# Interface variants of a nanobody against a Nitrososphaerota TfoX/Sxy family protein

Target sequence: MKFQKANAEMVSFFDAIAPAAGAGIEKRKMFGYPCRFVNGNLFMGLYNNNMILRLPENDRADFVKLGGKPFEPMPGRIMKEYVLVPKEMIRSRGLKAWIGRSLSYASALPPKQKKAKKKK

Starting nanobody (VHH) sequence: QVQLVESGGGVVQTGDSLMLSCTVSGHTDYLLAMGWFRQTPRKQREFVAAINWSEENTIYGNSVKGRFTVSRDNAKNMVYLRMNSLKPEDTAVYFCAVGIPDDDRVGGVDNWDYWGQGTQVTVSS

Here is the predicted structure of the unmutated complex.
């Protein structure tokens, strides 16, 4: 296999903790990793068996203070809209609240995949 | 605002190689993948290749697998398409794109947020 498959335990955990499909929330895969979109906007996913969340700037700063990390998939390439959830935080009590904030943030973004029908 | 500019197109002979480049500029902090599509007149855009911004995970369309290679240079915000063993069937306008694609719909143009204007590749017999 030319790329890593997602760890089966991480996939199972991700599916258990992520919001269910419905109400604009979709399950998708990106390069073999599970992820969640709301109204066409990515808000959480696995990336190289690490969990990422999309968050606004103030929430990202707070998340990093609590032990989270900036998402820097390659040296010098920071994906500023995301944070990386370290393995040691995966089972933290507060993770679901952060996922909820991520969903709320992405739900407020302009929809994608949704056809514009009343733009006047 | 994101802009993409393709370059490197031209006229080549069957069997030749060619490398296309795409320069990406603007606000890309949330875009996780880059891809290449191609289009002939009166046909829908055909998926060619995609690459993520880390791990170098790639996806190729069946008609180009083994002949084309997608790669990137994150320091320059560039993506490349190396095309080997070109055939007349590869003649098309080639577009680069950025977005957050769904693996099951990678060929769906609606899953790609920003597009370049295209560069022509013509492969003569």
């Amino acid at each position: 296999m030319k790329f890593q498959k997602a760890n089966a335990e991480m996939v199972s955990f991700f599916d258990a903790i992520a919001p269910a499909a419905g109400a604009g929330i979709e399950k998708r895969k990106m390069f073999g990793y599970p992820c969640r979109f709301v109204n066409g906007n990515l808000f959480m996913g696995l990336y190289n068996n690490n969990m990422i969340l999309r968050l606004p700037e103030n929430d990202r700063a707070d998340f990093v203070k609590l032990g989270g990390k900036p998402f820097e998939p390659m040296p010098g390439r920071i994906m500023k809209e995301y944070v990386l959830v370290p393995k040691e935080m995966i089972r933290s009590r507060g993770l679901k609240a952060w996922i909820g904030r991520s969903l709320s943030y992405a739900s407020a973004l302009p929809p994608k995949q949704k056809k514009a029908k009343k733009k006047k | 605002q994101v802009q993409l500019v393709e370059s490197g197109g031209g006229v080549v002979q069957t069997g030749d190689s060619l490398m296309l480049s795409c320069t990406v500029s603007g606000h890309t902090d949330y875009l996780l993948a880059m891809g290449w599509f191609r289009q002939t007149p009166r046909k829908q855009r055909e998926f060619v290749a995609a690459i993520n911004w880390s791990e170098e995970n790639t996806i190729y369309g069946n008609s180009v697998k083994g002949r084309f290679t997608v790669s990137r240079d994150n320091a320059k915000n560039m993506v490349y398409l190396r095309m080997n063993s070109l055939k007349p069937e590869d003649t098309a306008v080639y577009f680069c794109a950025v977005g957050i694609p769904d693996d099951d719909r990678v060929g769906g143009v609606d899953n790609w947020d920003y597009w370049g204007q295209g560069t022509q590749v013509t492969v003569s017999s």

The target is a TfoX/Sxy family protein from Nitrososphaerota. The site combines a hydrophobic patch (M30, F31, F37, L42), a more polar region around Y47 and N48, the segment from P73 to Y82, and basic residues such as R28, K80 and K112. Numbering is sequential along each chain and follows no antibody scheme.

All structures and effects on binding are computed, not measured in experiments. Each design is compared with the parent sequence, the best one up to that point.

## CDR2 and its neighboring loops

Design 1 introduces E56->N and G108->D, and predicted binding goes up. Neither binder position holds a stable contact with the target before or after, so direct contacts do not explain the gain. Elsewhere, binder I59 now rests against target F3 and binder P101 against target M30, which may reflect an indirect adjustment of the loops. Both mutations are carried forward.

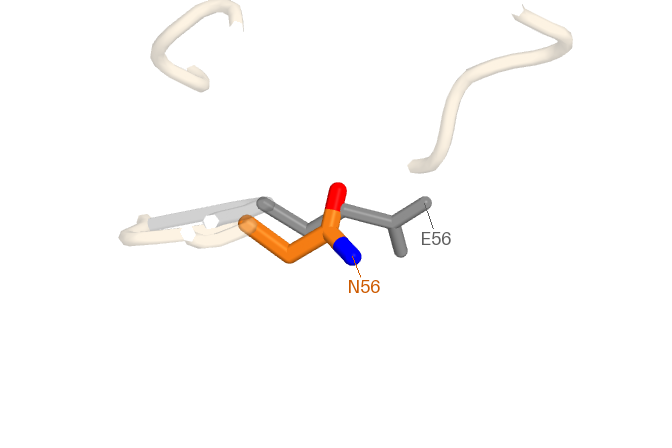
Close-up of E56->N, with the old side chain gray and the new one orange; target residues, blue in close-ups, are too distant to be drawn here. In every panel, a dashed line is a polar contact in that particular model; the text follows the consensus of the predictions, so the two can differ.

Design 2, the L32->Y and T58->W variant, shows poorer predicted binding. In CDR1, Y32 keeps the leucine's contacts with target M30 and M79 but exchanges Y82 for F31 and Y47. In CDR2, where T58 only grazes the target, W58 lies against target K2 and forms a main-chain hydrogen bond with it. Binder Y30, however, loses its packing with target R54 and E81 and its backbone hydrogen bond to Y82. This disturbance of CDR1 may outweigh the additions, and the parent sequence stays.

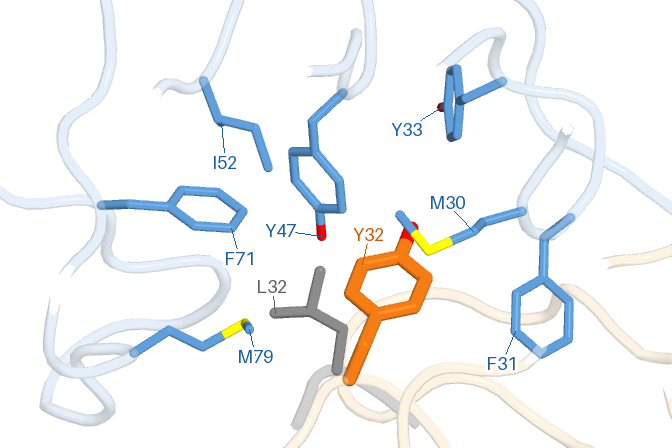
L32->Y among target M30, F31, Y47 and M79.

In design 3, according to the structural model, Y30->W with N52->K greatly decreases binding. In the parent sequence, binder Y30 sits against target R54, E81 and Y82, and binder N52 against F31. The variant cannot be placed reliably, so its contacts are unknown. A bulkier ring at 30 or a charge beside target F31 could be responsible, and neither mutation is kept.

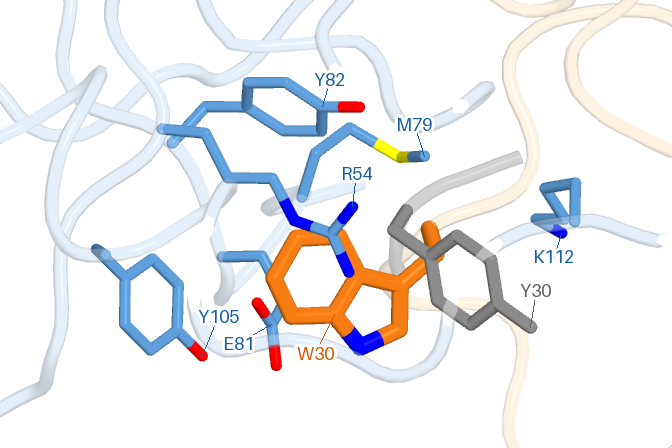
Y30->W laid onto the parent pose, near target R54, E81 and Y82.

Design 4, carrying D29->E, I51->Y and D103->E, is predicted to be a far poorer binder than the parent sequence and is discarded. Before mutation, binder D29 touches target K80 and binder I51 only brushes F31. Binder D103 fits against target F3, K29, M30 and F31, pairs its main chain with K29, and hydrogen bonds to the backbone of F31 and G32. An extra methylene could spoil such precise geometry, but the variant has no dependable pose and the mutations cannot be separated.

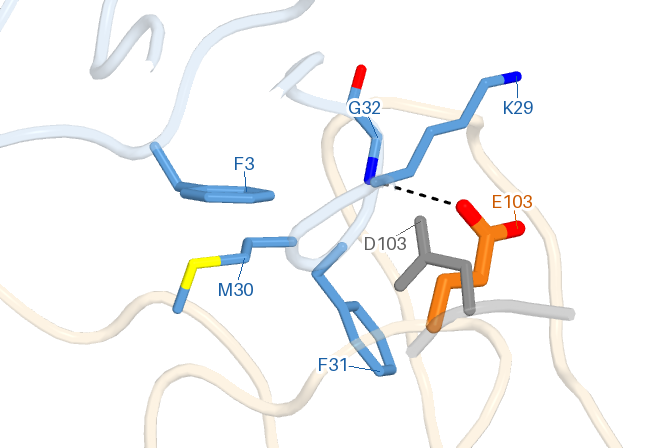
D103->E beside target F3, K29, M30, F31 and G32.

Design 5 changes CDR3 by V106->W and D110->W. What follows is a large predicted impairment, and the parent sequence stands. Binder V106 has no persistent target contact, and binder D110 only skims target K114. No trustworthy complex emerges, which these sparse contacts do not explain; the large indoles may alter the loop's shape.

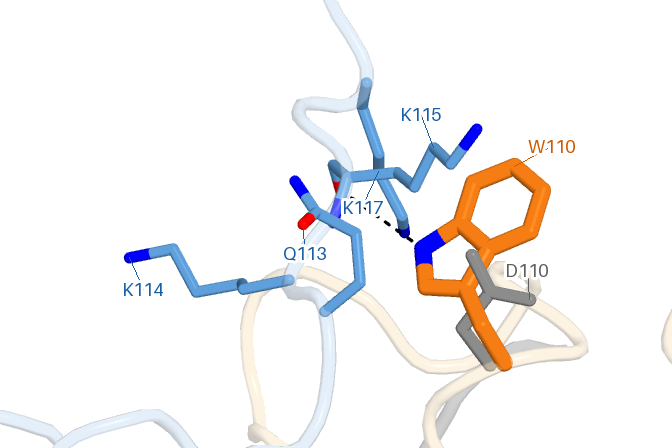
D110->W near target Q113, K114, K115 and K117.

## The faces toward target Y82, K112 and Y47

With Y30->S and W53->Y in design 6, computed binding goes up. Binder S30 gives up the tyrosine's contact with target R54 but still meets E81 and Y82 and keeps the backbone hydrogen bond to Y82, suggesting that the ring is dispensable. Binder W53 lies against target P73, M74 and M79, whereas Y53 retains only M74 and adds a backbone hydrogen bond to Y47. Smaller side chains may let the loops seat better, although neither mutation can be credited alone. Both enter the parent sequence.

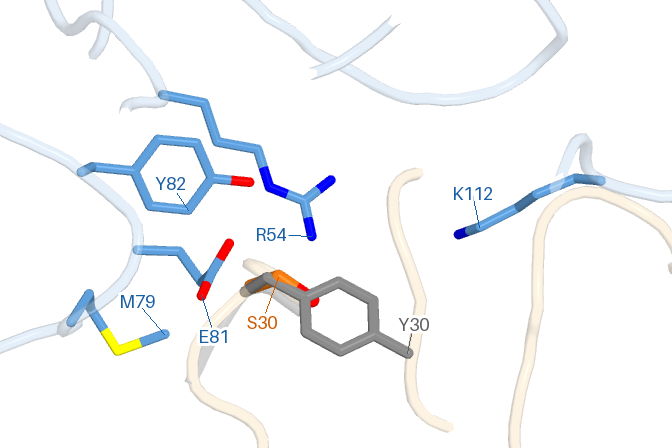
Y30->S with target R54, E81 and Y82.

Design 7, the I51->F and D113->Y variant, shows much poorer modelled binding and is dropped. The nanobody adopts a different pose. Binder D113 forms a salt bridge with target K112, while the neutral Y113 lies against target R77 and M79. Binder position 51 remains marginal, moving from target F31 to F3. The salt bridge may help orient the binder, though added bulk at 51 could also drive the shift.

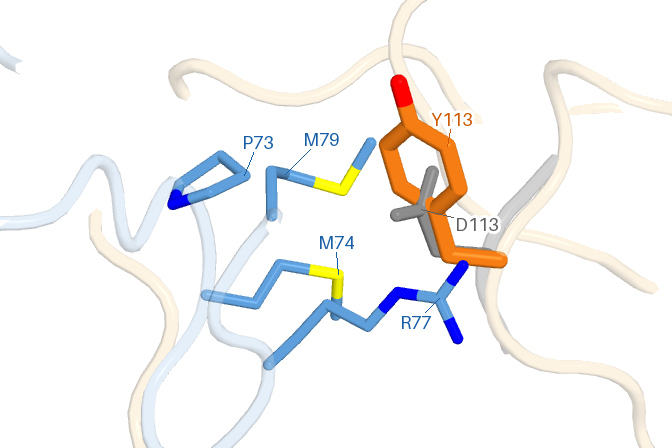
D113->Y with the parent binder laid onto the variant's pose, near target P73, M74, R77 and M79.

In design 8, the model indicates that N52->S with N57->R decreases binding. Binder S52 keeps the asparagine's contact with target F31 but loses Y47. Binder R57 reaches target F3 and Y33 and gains hydrogen bonds to Y33 and the F31 backbone, while giving up the bond from N57 to target N48. Binder L32 and Y53 also lose their links to target Y47, and binder S54 its bond to N48. The new contacts apparently do not repay this weakened polar network, and the parent sequence is retained.

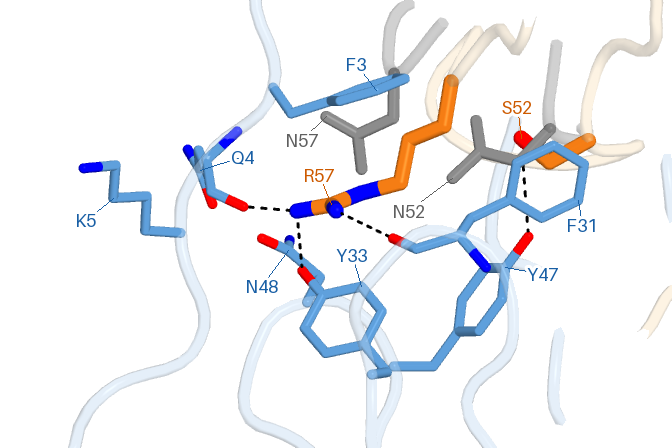
N57->R and N52->S with target F3, Q4, F31, Y33, Y47 and N48.

Design 9, with Y53->I, E55->G and N56->D, is expected to be a better binder than the parent sequence. Binder I53 loses contact with target M74 but preserves the backbone hydrogen bond to Y47. Binder G55 gives up the glutamate's packing against target N48. Binder D56 now hydrogen bonds to that residue, whereas N56 only brushes target K2. Glycine's flexibility may help the turn present the aspartate, though the effects are not isolated. All three mutations are carried forward.

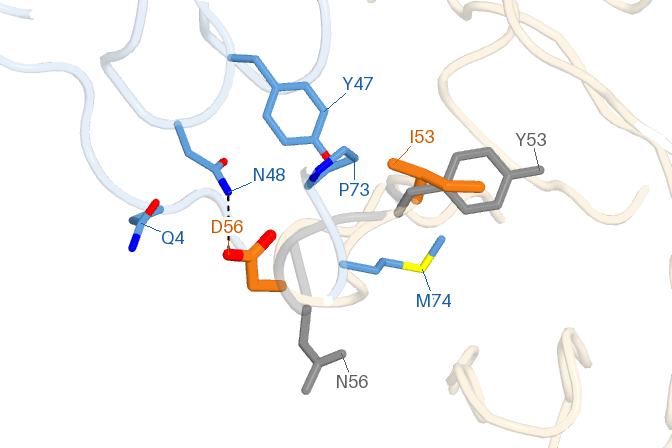
Y53->I and N56->D with target Q4, Y47, N48, P73 and M74.

## The basic rim and the surroundings of target F31

Design 10 alters the binder by D29->V and N111->S, and a severe impairment of binding is predicted. In the parent sequence, binder D29 lies against target K80 and binder N111 hydrogen bonds to target R28. Valine removes a complementary charge and serine shortens the polar reach. Either could matter, but the variant's placement is too uncertain to tell, and it is set aside.

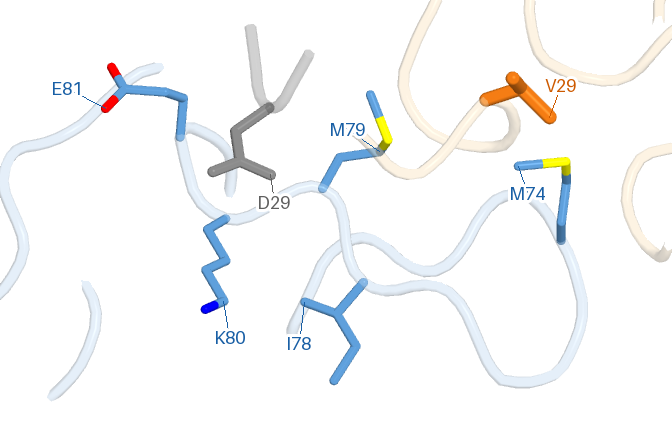
D29->V laid onto the parent pose, near target M79, K80 and E81.

When design 11 applies N52->S and N57->R to the updated parent sequence, predicted binding goes down again. Binder R57 gains hydrogen bonds to target Y33 and the F31 backbone, but binder positions 54 and 57 lose theirs to target N48. Binder position 52 parts from target Y47, and binder P101 from M30, while binder I53 picks up target R77. The repeated result supports a role for the network around target Y47 and N48. The pair is not kept.

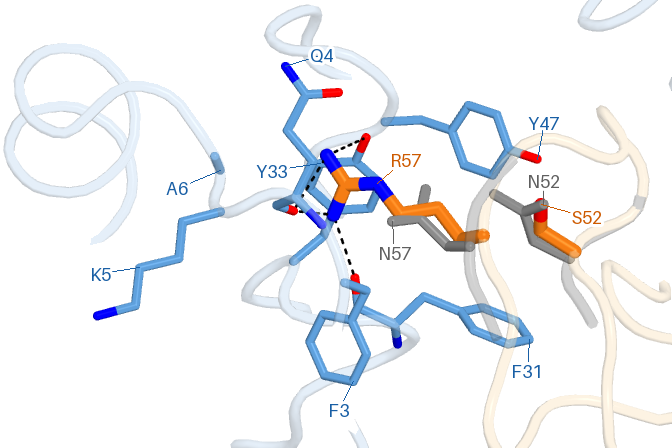
N57->R and N52->S beside target F3, Q4, F31, Y33 and Y47.

Design 12, the D102->W and D108->L variant, shows far poorer computed binding and is rejected. Binder W102 spreads over target R28, M30 and F37 but cannot form the aspartate's salt bridge with R28. Binder L108 loses a faint contact with target Q113. The hydrogen bond from binder N111 to target R28 also disappears, as does the packing of binder P101 with M30. Hydrophobic bulk seems a poor substitute for acidic groups along this basic edge.

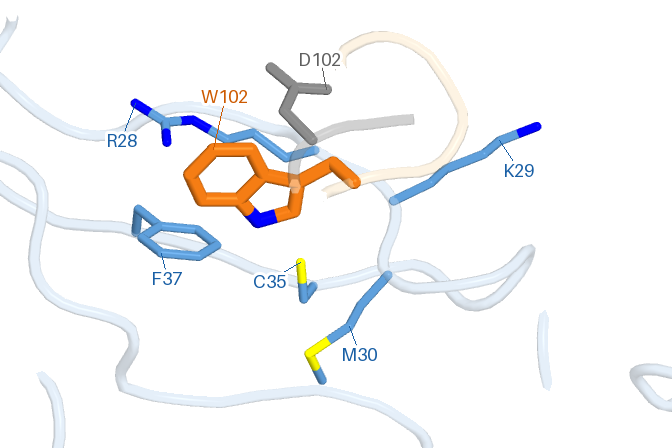
D102->W with target R28, K29, M30 and F37.

## CDR1 and the central patch

In design 13, according to the model, S30->W, N57->T and I59->L together sharply decrease binding. Binder W30 keeps the serine's interactions and adds packing with target R54, Y82 and K112. Binder T57 and L59 still touch target F31, but both lose F3, and T57 lacks the asparagine's hydrogen bonds to target Q4 and N48. Binder N52, S54 and P101 also lose contact with target Y47, N48 and M30, respectively. The losses plausibly outweigh the gains in CDR1, and the parent sequence stays.

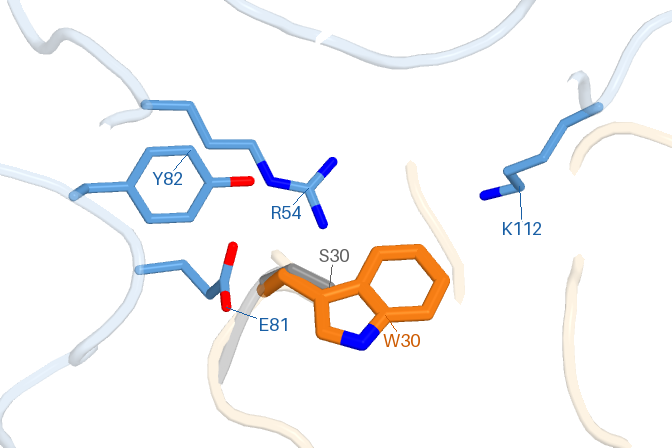
S30->W with target R54, E81, Y82 and K112.

Design 14, bearing D29->F and N52->W, is predicted to bind far more weakly than the parent sequence and is not adopted. Binder D29 originally meets target K80, and binder N52 fits against target F31 and Y47. No reliable structure is obtained for the variant, so lost charge at 29 and crowding at 52 remain conjectures.

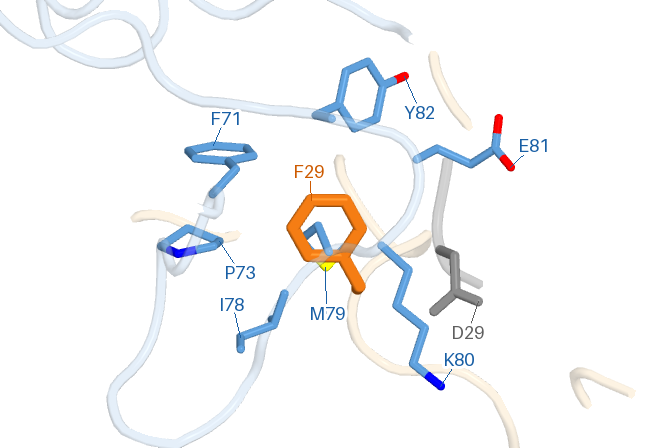
D29->F laid onto the parent pose, near target M79, K80, E81 and Y82.

Design 15 changes the binder by L32->T and S54->G. The modelled consequence is a large impairment. Binder T32 keeps target M30 but no longer reaches Y82. Binder G54 loses the serine's hydrogen bonds to target Y47 and N48 and only grazes the surface. Binder D56 and N57 release target N48 and bond instead to Y47 and the F31 backbone, respectively. The smaller residues appear to loosen both loops, and neither is retained.

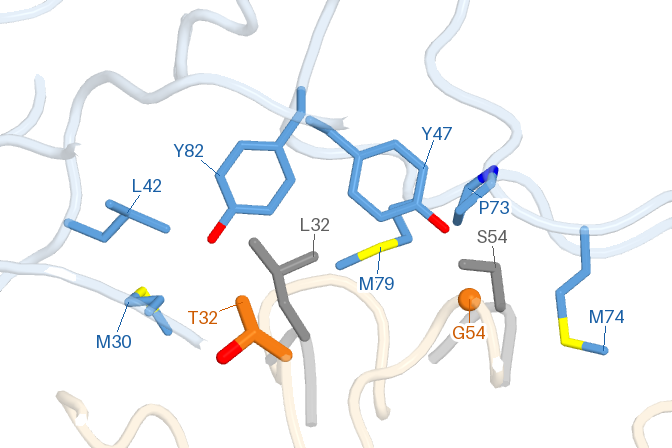
L32->T and S54->G with target M30, Y47, P73 and Y82.

With S30->W and D103->A in design 16, predicted binding falls steeply, leaving the parent sequence in place. Binder S30 originally contacts target E81 and Y82, and binder D103 grips the target from K29 to G32. Alanine cannot accept side-chain hydrogen bonds from that backbone. However, the variant has no well-defined pose, and the tryptophan may also contribute.

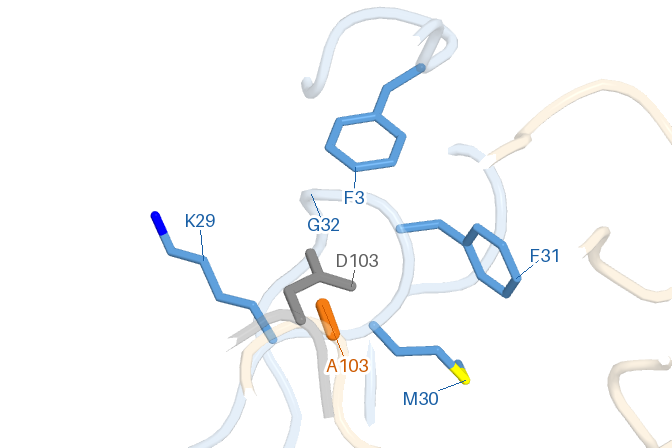
D103->A laid onto the parent pose, beside target K29, M30, F31 and G32.

## The complete interface

The best sequence overall is design 9, which has a confidently modelled interface and is predicted to bind far better than the start. Its net mutations are Y30->S, W53->I, E55->G, E56->D and G108->D.

Final sequence: QVQLVESGGGVVQTGDSLMLSCTVSGHTDSLLAMGWFRQTPRKQREFVAAINISGDNTIYGNSVKGRFTVSRDNAKNMVYLRMNSLKPEDTAVYFCAVGIPDDDRVGDVDNWDYWGQGTQVTVSS

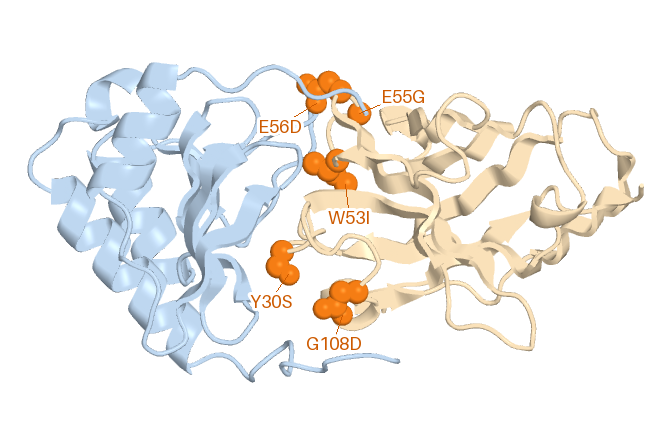
The final complex, with the target pale blue, the binder pale orange and side chains that differ from the start as orange spheres.

The predictions favor a binder that covers the hydrophobic patch with compact, mostly aliphatic side chains. Binder L32, I100 and P101 meet target M30, while binder A33, A50, N52 and I59 surround target F31. Around this core they favor short polar residues: binder D103 for the target backbone at F31 and G32, and binder S54, D56 and N57 for the network around target Y47 and N48. The basic rim is matched by binder D29 at target K80, binder D102 and N111 at target R28, and binder D113 at target K112. Binder positions 30 and 53 hydrogen bond through their backbones and need no aromatic ring.

The predictions disfavor removing those acidic groups, resizing D103, replacing N52 or N57, shrinking L32 and S54, and adding large aromatics to CDR3. Because the mutations come in groups, each of these preferences is an inference. In general, extra packing is not favored when it costs the existing hydrogen bonds and salt bridges.